A glutamate stood out in the binding site, a charged side chain on a helix beside a largely hydrophobic patch of leucines and isoleucines. It belonged to the target, a DUF1127 domain-containing protein from Paracoccaceae, and the binder set against it was a nanobody (VHH).

Target sequence: MTIVTDFNVTTPSFGAALTARWTALREQMAKRALYRKTLSELQCLTGRELADLGIHRSAIRGIAYEAAFGE

Starting nanobody sequence: EVQLVESGGGLVQPGGSLRLSCAASGFNLRYFANSWVRQAPGKGLEWIGRITLKDNPAYNPSLKSLVTISRDNSKNTLYLQMNSLRAEDTATYYCARGSLVALGPDPGDFDYWGQGTTVTVSS

Folding the sequences together gives this model.
Amino acid sequence: MTIVTDFNVTTPSFGAALTARWTALREQMAKRALYRKTLSELQCLTGRELADLGIHRSAIRGIAYEAAFGE
Amino acid sequence: EVQLVESGGGLVQPGGSLRLSCAASGFNLRYFANSWVRQAPGKGLEWIGRITLKDNPAYNPSLKSLVTISRDNSKNTLYLQMNSLRAEDTATYYCARGSLVALGPDPGDFDYWGQGTTVTVSS
């Protein structure tokens, strides 16, 4: 018995590639959300609270960036 | 992706010492409040301590004399040194990530957990 396969049976893993792109987008959106949350939380702290964490107020944006996008 | 992987657990004799490791990937440990938490069989979660950016760990007062938390930023790895181990220290030990501002012992404040490493203290 001979089965004729059309062009679509040999289709590359298009769905896997599309899934990978959406996963990367979701990860980037999660990192942006983490950045905003971390920055907002640090901005609400007093100078003493920041000092207890070892953070200078001028470093808050850099710390939030590294927390969210580091590595 | 964010991952925490604990290691170093095993069987140890009473009075012995053990150092656990928690390798982090997908984020920089330095910029979070990272905790060790344990769970004895059939028991609830018990917070052990945390370390933050300042590198000055805080501990559960009932465990402070037995444990030391440290971090190696170049290896992105958290450590738990335990000494004078007793049978009641038998538990699964987890590392967990929290926000720099969420410094309480509440497990609900942690957004990522490792799978845990089991420590058994028995003769």

Every complex described here was modelled, and every outcome was predicted from those models rather than measured. Residues are numbered sequentially along each chain, without an antibody numbering scheme.

The starting nanobody used all three of its binding loops. In CDR1, Y31 lay against target E66 and A67, and F32 against target L34 and A67. In CDR2, binder L53 touched target I55, while K54 rested on target L53 and G54 (both chains had a leucine numbered 53). In CDR3, S99 formed a hydrogen bond with that glutamate, target E41, while V101 met target E41 and L45, and L103 met target L53. Each mutant of the binder was built on the running best and judged against it.

The first mutant carried N28K in CDR1, where the asparagine had only grazed target E71. The predicted effect was positive, and this became the running best. The lysine formed a salt bridge with target E66 and lay along G70 and E71. A long, positively charged side chain probably suited this acidic end of the target better than a short, neutral amide.

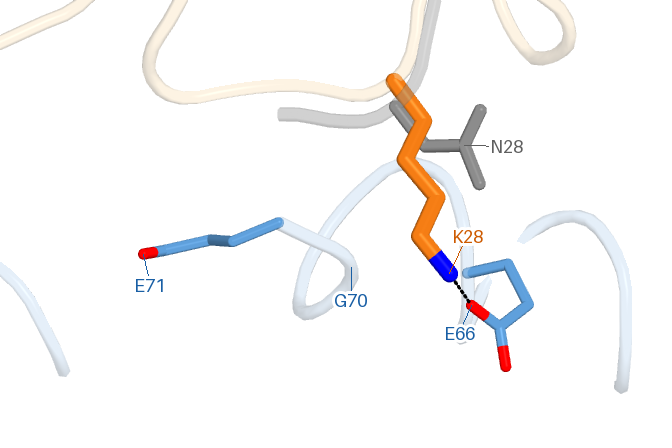
N28K beside target E66, G70 and E71, with the old side chain in gray, the new one in orange and target residues in blue. Throughout, dashed lines are the polar contacts of just the one model drawn; the text follows the consensus of the predictions, so the two can differ.

Y31S put a serine in place of the CDR1 tyrosine, which in the running best covered target I63, E66 and A67. The predicted effect was strongly negative, and the nanobody could no longer be placed reliably on the target. Serine kept a hydroxyl but gave up the ring, suggesting that the broad surface laid against the helix mattered.

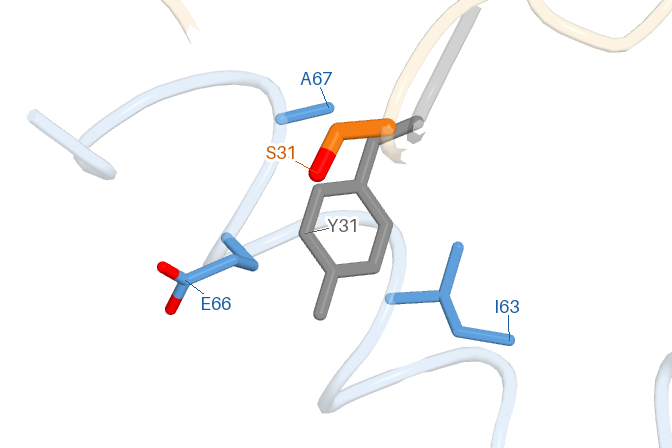
Y31S with target I63, E66 and A67.

In CDR3, V101I added a carbon to the valine that sat against target E41 and L45. With a neutral predicted effect, it was not kept. Isoleucine touched the same residues, while binder L103 lost its contact with target L53. The extra bulk apparently found nothing useful to fill.

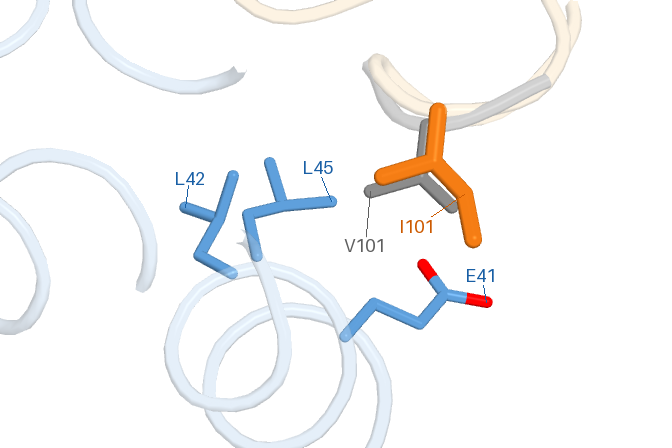
V101I near target E41, L42 and L45.

L100D introduced an aspartate where the CDR3 leucine had lightly brushed target L42, L53, I55 and I63. This had a large negative predicted effect and left no dependable model of the complex. A carboxylate among those hydrocarbon side chains would probably have shed water without gaining a polar partner in return.

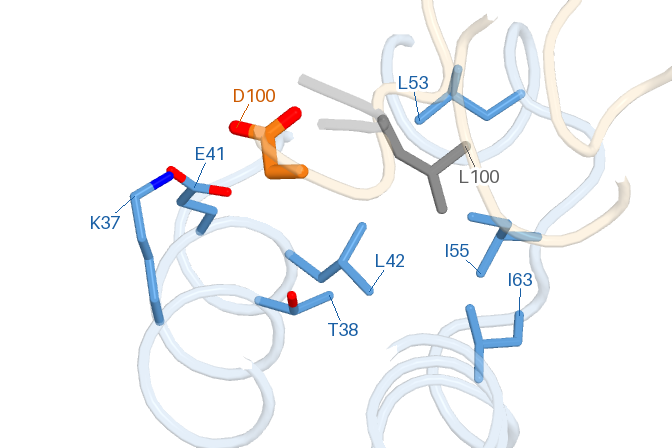
L100D, laid onto the earlier design's pose, among target E41, L42, L53, I55 and I63.

The next mutant combined L53Y and L100W. Binder L53 had by then settled against target I63, and L100 was in loose contact with the hydrophobic patch. Together the mutations were strongly negative in predicted effect, and the binding arrangement became uncertain. Tryptophan may have been too bulky, or the tyrosine hydroxyl poorly accommodated, but the pairing could not separate these explanations.

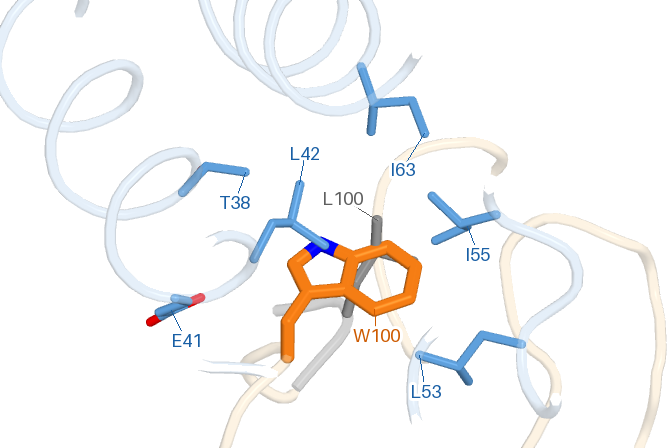
L100W with target L42, L53, I55 and I63.

K54H changed the CDR2 lysine that lay across target L53 and G54. The predicted effect was negative, so lysine stayed. Histidine made a hydrogen bond to the backbone of target G54 and still leaned on that residue, but no longer on target L53. The new bond seemingly did not repay the loss of packing by lysine's long, flexible chain.

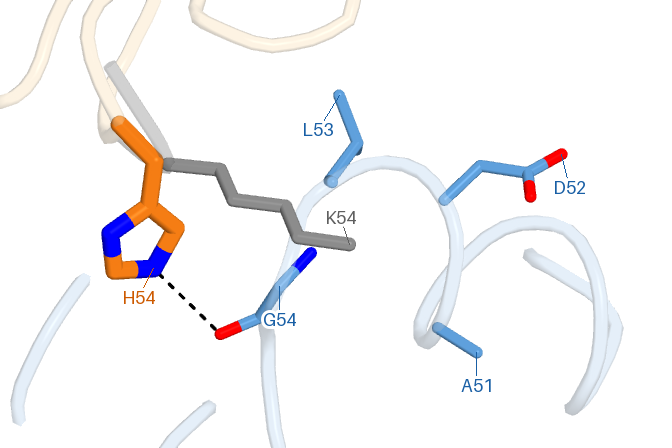
K54H alongside target A51, D52, L53 and G54.

Y31R offered an arginine to the stretch of target I63, E66 and A67 that the tyrosine covered. The prediction showed a large negative effect, with no well-defined complex. Although arginine could in principle have paired with target E66, its flexible, charged side chain was probably a poor substitute for a ring over I63 and A67.

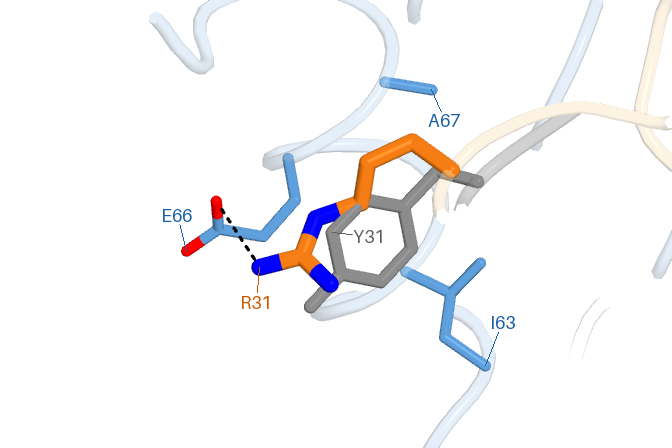
Y31R facing target I63, E66 and A67.

Y31N exchanged the same tyrosine, with the same target contacts, for a small neutral amide. Its predicted effect was also strongly negative, and the modelling did not settle on a pose. Asparagine likely lacked both the reach and the nonpolar area to cover this part of the helix.

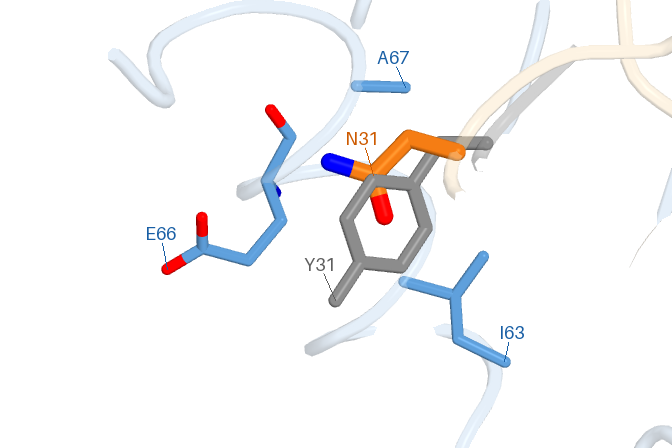
Y31N next to target I63, E66 and A67.

Y31G and V101K came together, removing the ring from target I63, E66 and A67 and replacing the valine beside target E41 and L45 with a lysine. The predicted effect was heavily negative, and no trustworthy interface emerged. Given the other mutations of Y31, losing the ring could have been enough, so the influence of V101K remained unknown.

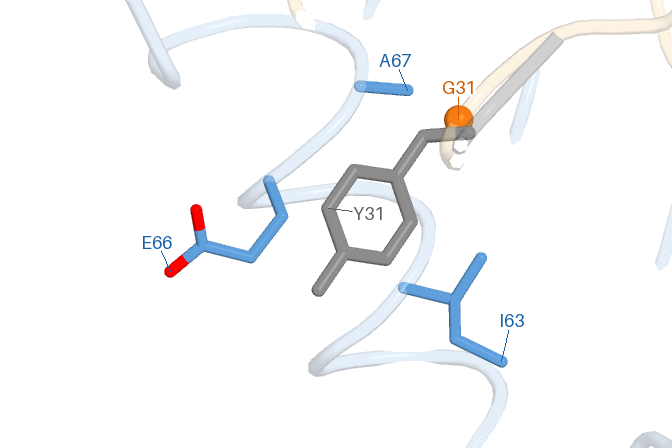
Y31G, laid onto the earlier design's pose, with target I63, E66 and A67.

Another double mutant joined F27M, at a CDR1 residue that just reached target G70, with K54A, at the lysine on target L53 and G54. The pair had a negative predicted effect and was dropped. Methionine only skimmed target G70 and E71. Alanine still touched target L53 and made a backbone-to-backbone hydrogen bond with it, but lost G54. Shortening the lysine was a plausible cause, though F27M could have contributed.

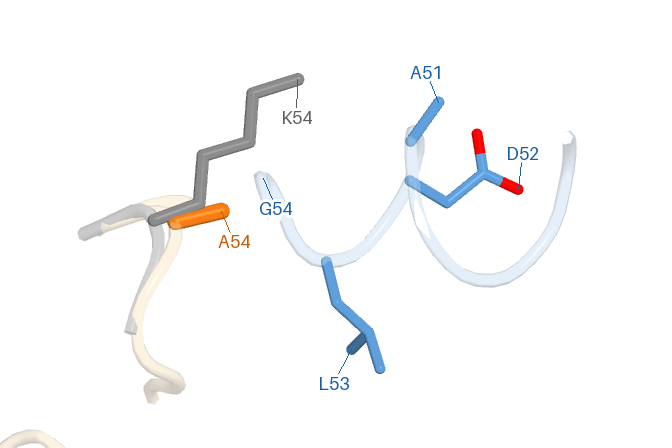
K54A near target A51, D52, L53 and G54.

K54Y placed an aromatic ring where the lysine met target L53 and G54. Here the predicted effect was strongly negative, leaving the nanobody without a reliable position. A large, rigid side chain may have been unable to follow this target loop as lysine did, which would also fit the milder setback with the smaller histidine ring.

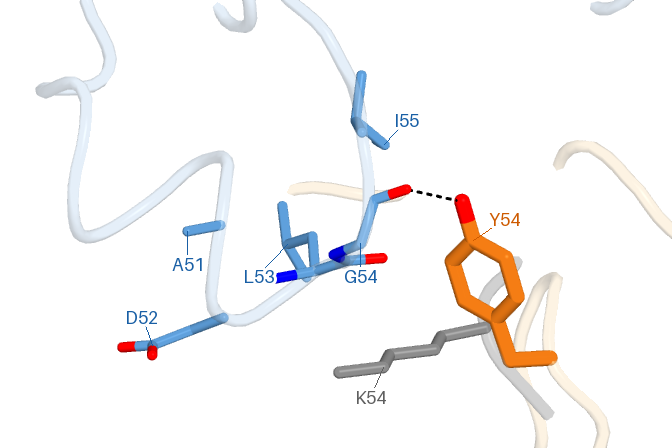
K54Y beside the target stretch from A51 to I55.

S99G removed the CDR3 side chain that hydrogen-bonded to target E41. A large negative predicted effect followed, and the complex could not be modelled with confidence. The glutamate presumably needed its polar partner, although glycine might also have loosened the loop that presented binder L100 and V101.

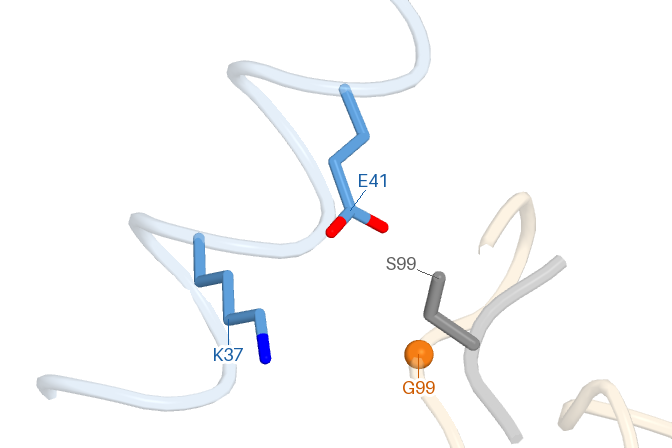
S99G with target K37 and E41.

L100V shortened the leucine that hovered at target L42, L53, I55 and I63. The predicted effect was negligible, and the running best kept its leucine. Valine made firmer contact with target L42, though only there. Set beside the aspartate result, this suggested that a smaller side chain was tolerated provided it stayed hydrophobic.

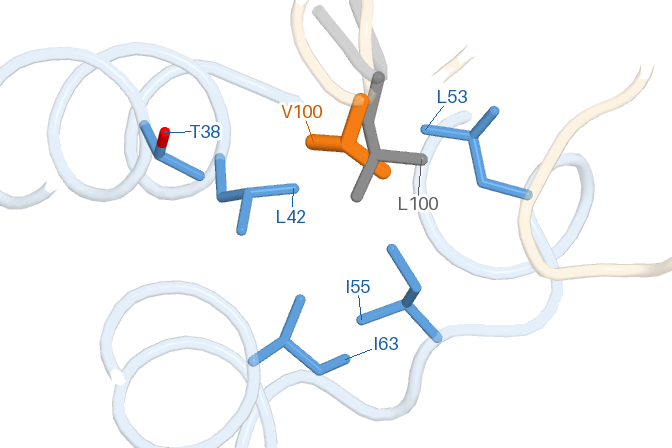
L100V among target T38, L42, L53, I55 and I63.

Y31I set a branched hydrocarbon in place of the tyrosine over target I63, E66 and A67. The predicted effect proved strongly negative, with no credible pose to inspect. Hydrophobic character alone was evidently insufficient. Taken with the earlier replacements, this pointed to tyrosine's flat shape and reach, possibly helped by its hydroxyl.

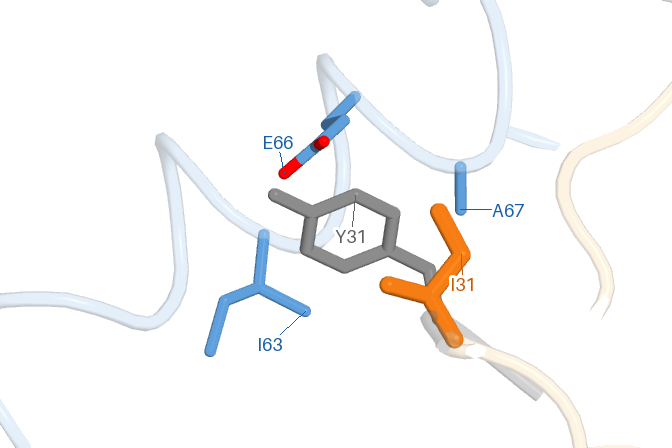
Y31I against target I63, E66 and A67.

L53V and K54G trimmed neighbouring CDR2 residues, the leucine on target I63 and the lysine on target L53 and G54. Their joint predicted effect was large and negative, and the docking became unreliable. The loop probably lost much of its contact surface and may have grown more flexible, but neither mutation could be singled out.

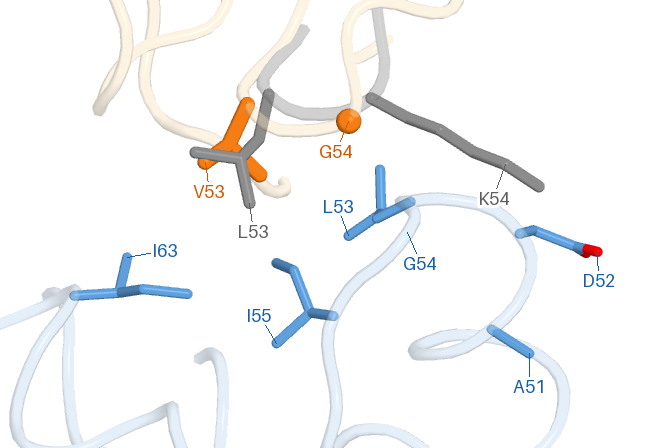
Binder mutations L53V and K54G with target L53, G54, I55 and I63.

L53F enlarged that same binder leucine, which rested on target I63. The predicted effect was positive, making this mutant, with N28K already in place, the running best. Phenylalanine kept target I63 and extended across G54 and I55. Its broad, nonpolar ring seemed to bridge the target's loop and helix where the leucine had reached only one side.

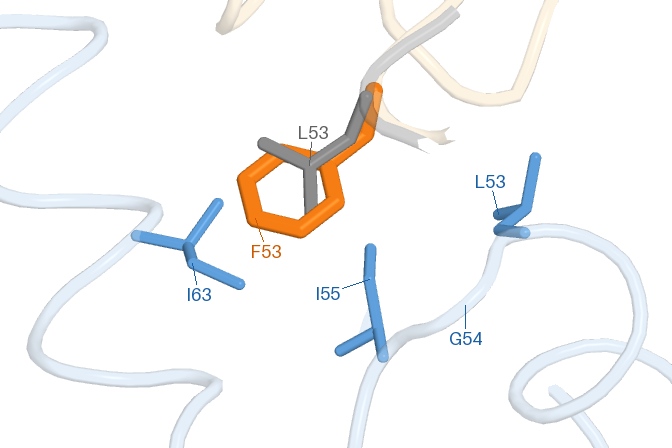
Binder mutation L53F near target L53, G54, I55 and I63.

A33S added a hydroxyl to a CDR1 alanine that had no lasting contact with the target. The predicted effect was neutral, and the mutation was left behind. Serine likewise stayed clear of the target, which probably explained the indifference. Elsewhere, binder L100 gained a firmer contact with target L42, without evident benefit.

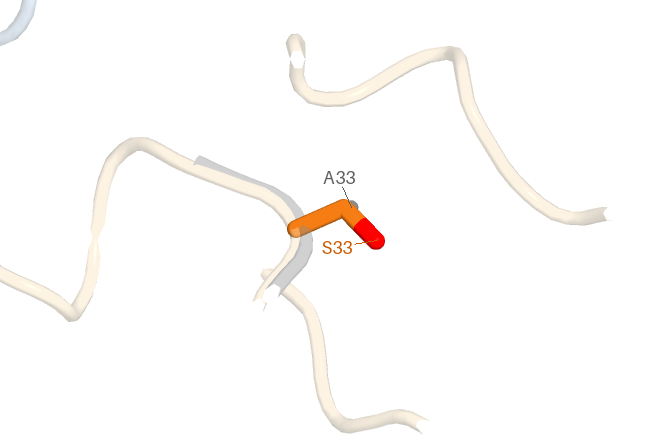
A33S, with no target residue close enough to be drawn.

T52A and L100I were made together. The CDR2 threonine had only brushed target L53, and the CDR3 leucine had glancing contacts with target L42, L53, I55 and I63. This mutant had a positive predicted effect and became the running best, carrying both mutations forward. Alanine made no steady contact, whereas isoleucine pressed against target L42 and I55; binder V101 meanwhile lost target L45. Isoleucine branches closer to the backbone than leucine and may have fitted the patch more snugly, but neither mutation was tested alone, so the gain belonged to the pair.

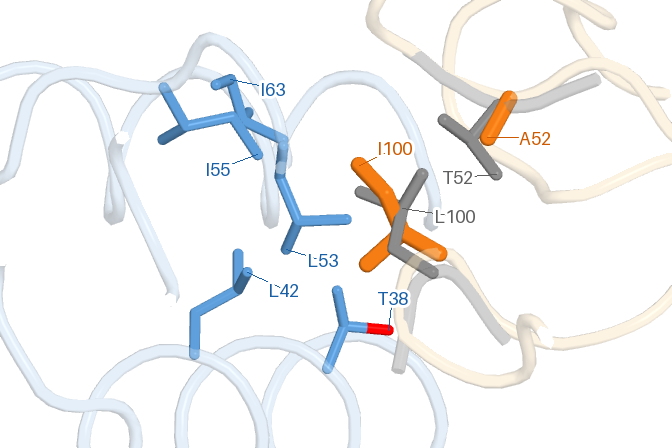
T52A and L100I with target T38, L42, L53, I55 and I63.

G26N gave a side chain to a CDR1 glycine in faint contact with target G70 and E71. There was essentially no predicted effect, and the glycine was retained. Asparagine touched the same residues just as faintly, probably because this position lay at the rim of the interface, by the end of the target chain.

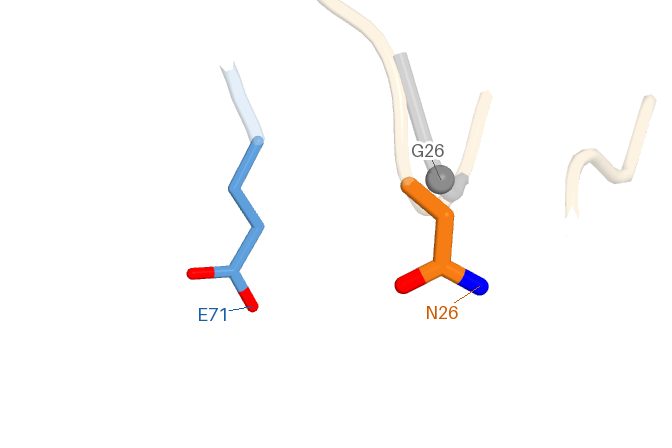
G26N near target E71.

The best design overall carried N28K, T52A, L53F and L100I. Relative to the starting nanobody, their combined predicted effect was strongly positive, and the interface was modelled with confidence.

Final nanobody sequence: EVQLVESGGGLVQPGGSLRLSCAASGFKLRYFANSWVRQAPGKGLEWIGRIAFKDNPAYNPSLKSLVTISRDNSKNTLYLQMNSLRAEDTATYYCARGSIVALGPDPGDFDYWGQGTTVTVSS

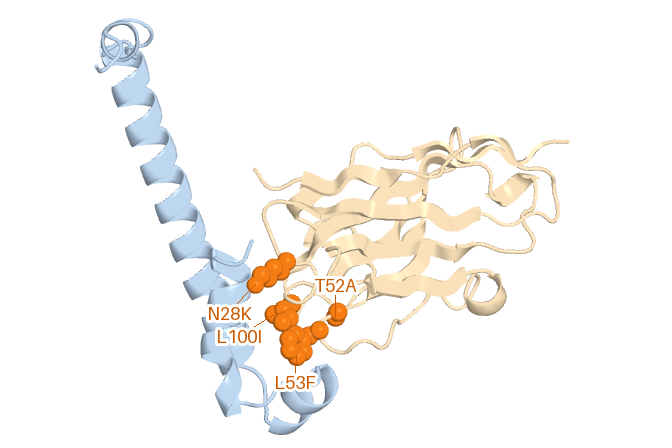
The whole final complex, with the target in pale blue, the binder in pale orange and the side chains that differ from the start as orange spheres.

The predictions favored a binder that covered the target's hydrophobic surface with well-fitting side chains and gave the neighbouring glutamates polar partners. In CDR1, that meant tyrosine at 31 over target I63, E66 and A67, and a positively charged lysine at 28 to pair with target E66. In CDR2, it meant a nonpolar aromatic ring at 53 spanning target G54, I55 and I63, and a long, flexible lysine at 54 along target L53 and G54, its backbone hydrogen-bonded to that of target L53. In CDR3, it meant serine at 99 for target E41 and a medium-sized aliphatic residue at 100, in the best design an isoleucine on target L42 and I55, accompanied by T52A. At 101, valine and isoleucine served about equally. Binder F32, on target L34 and A67, and L103, on target L53, completed the interface but were never varied.

The predictions disfavored every tested replacement of binder Y31 and K54, the removal of the S99 side chain, and a negative charge at 100. Tryptophan at 100, tyrosine or valine at 53, and lysine at 101 appeared only in double mutants that fared poorly, so the case against each was less certain. Changes at binder positions 26 and 33, at or beyond the edge of the contact surface, brought no predicted gain.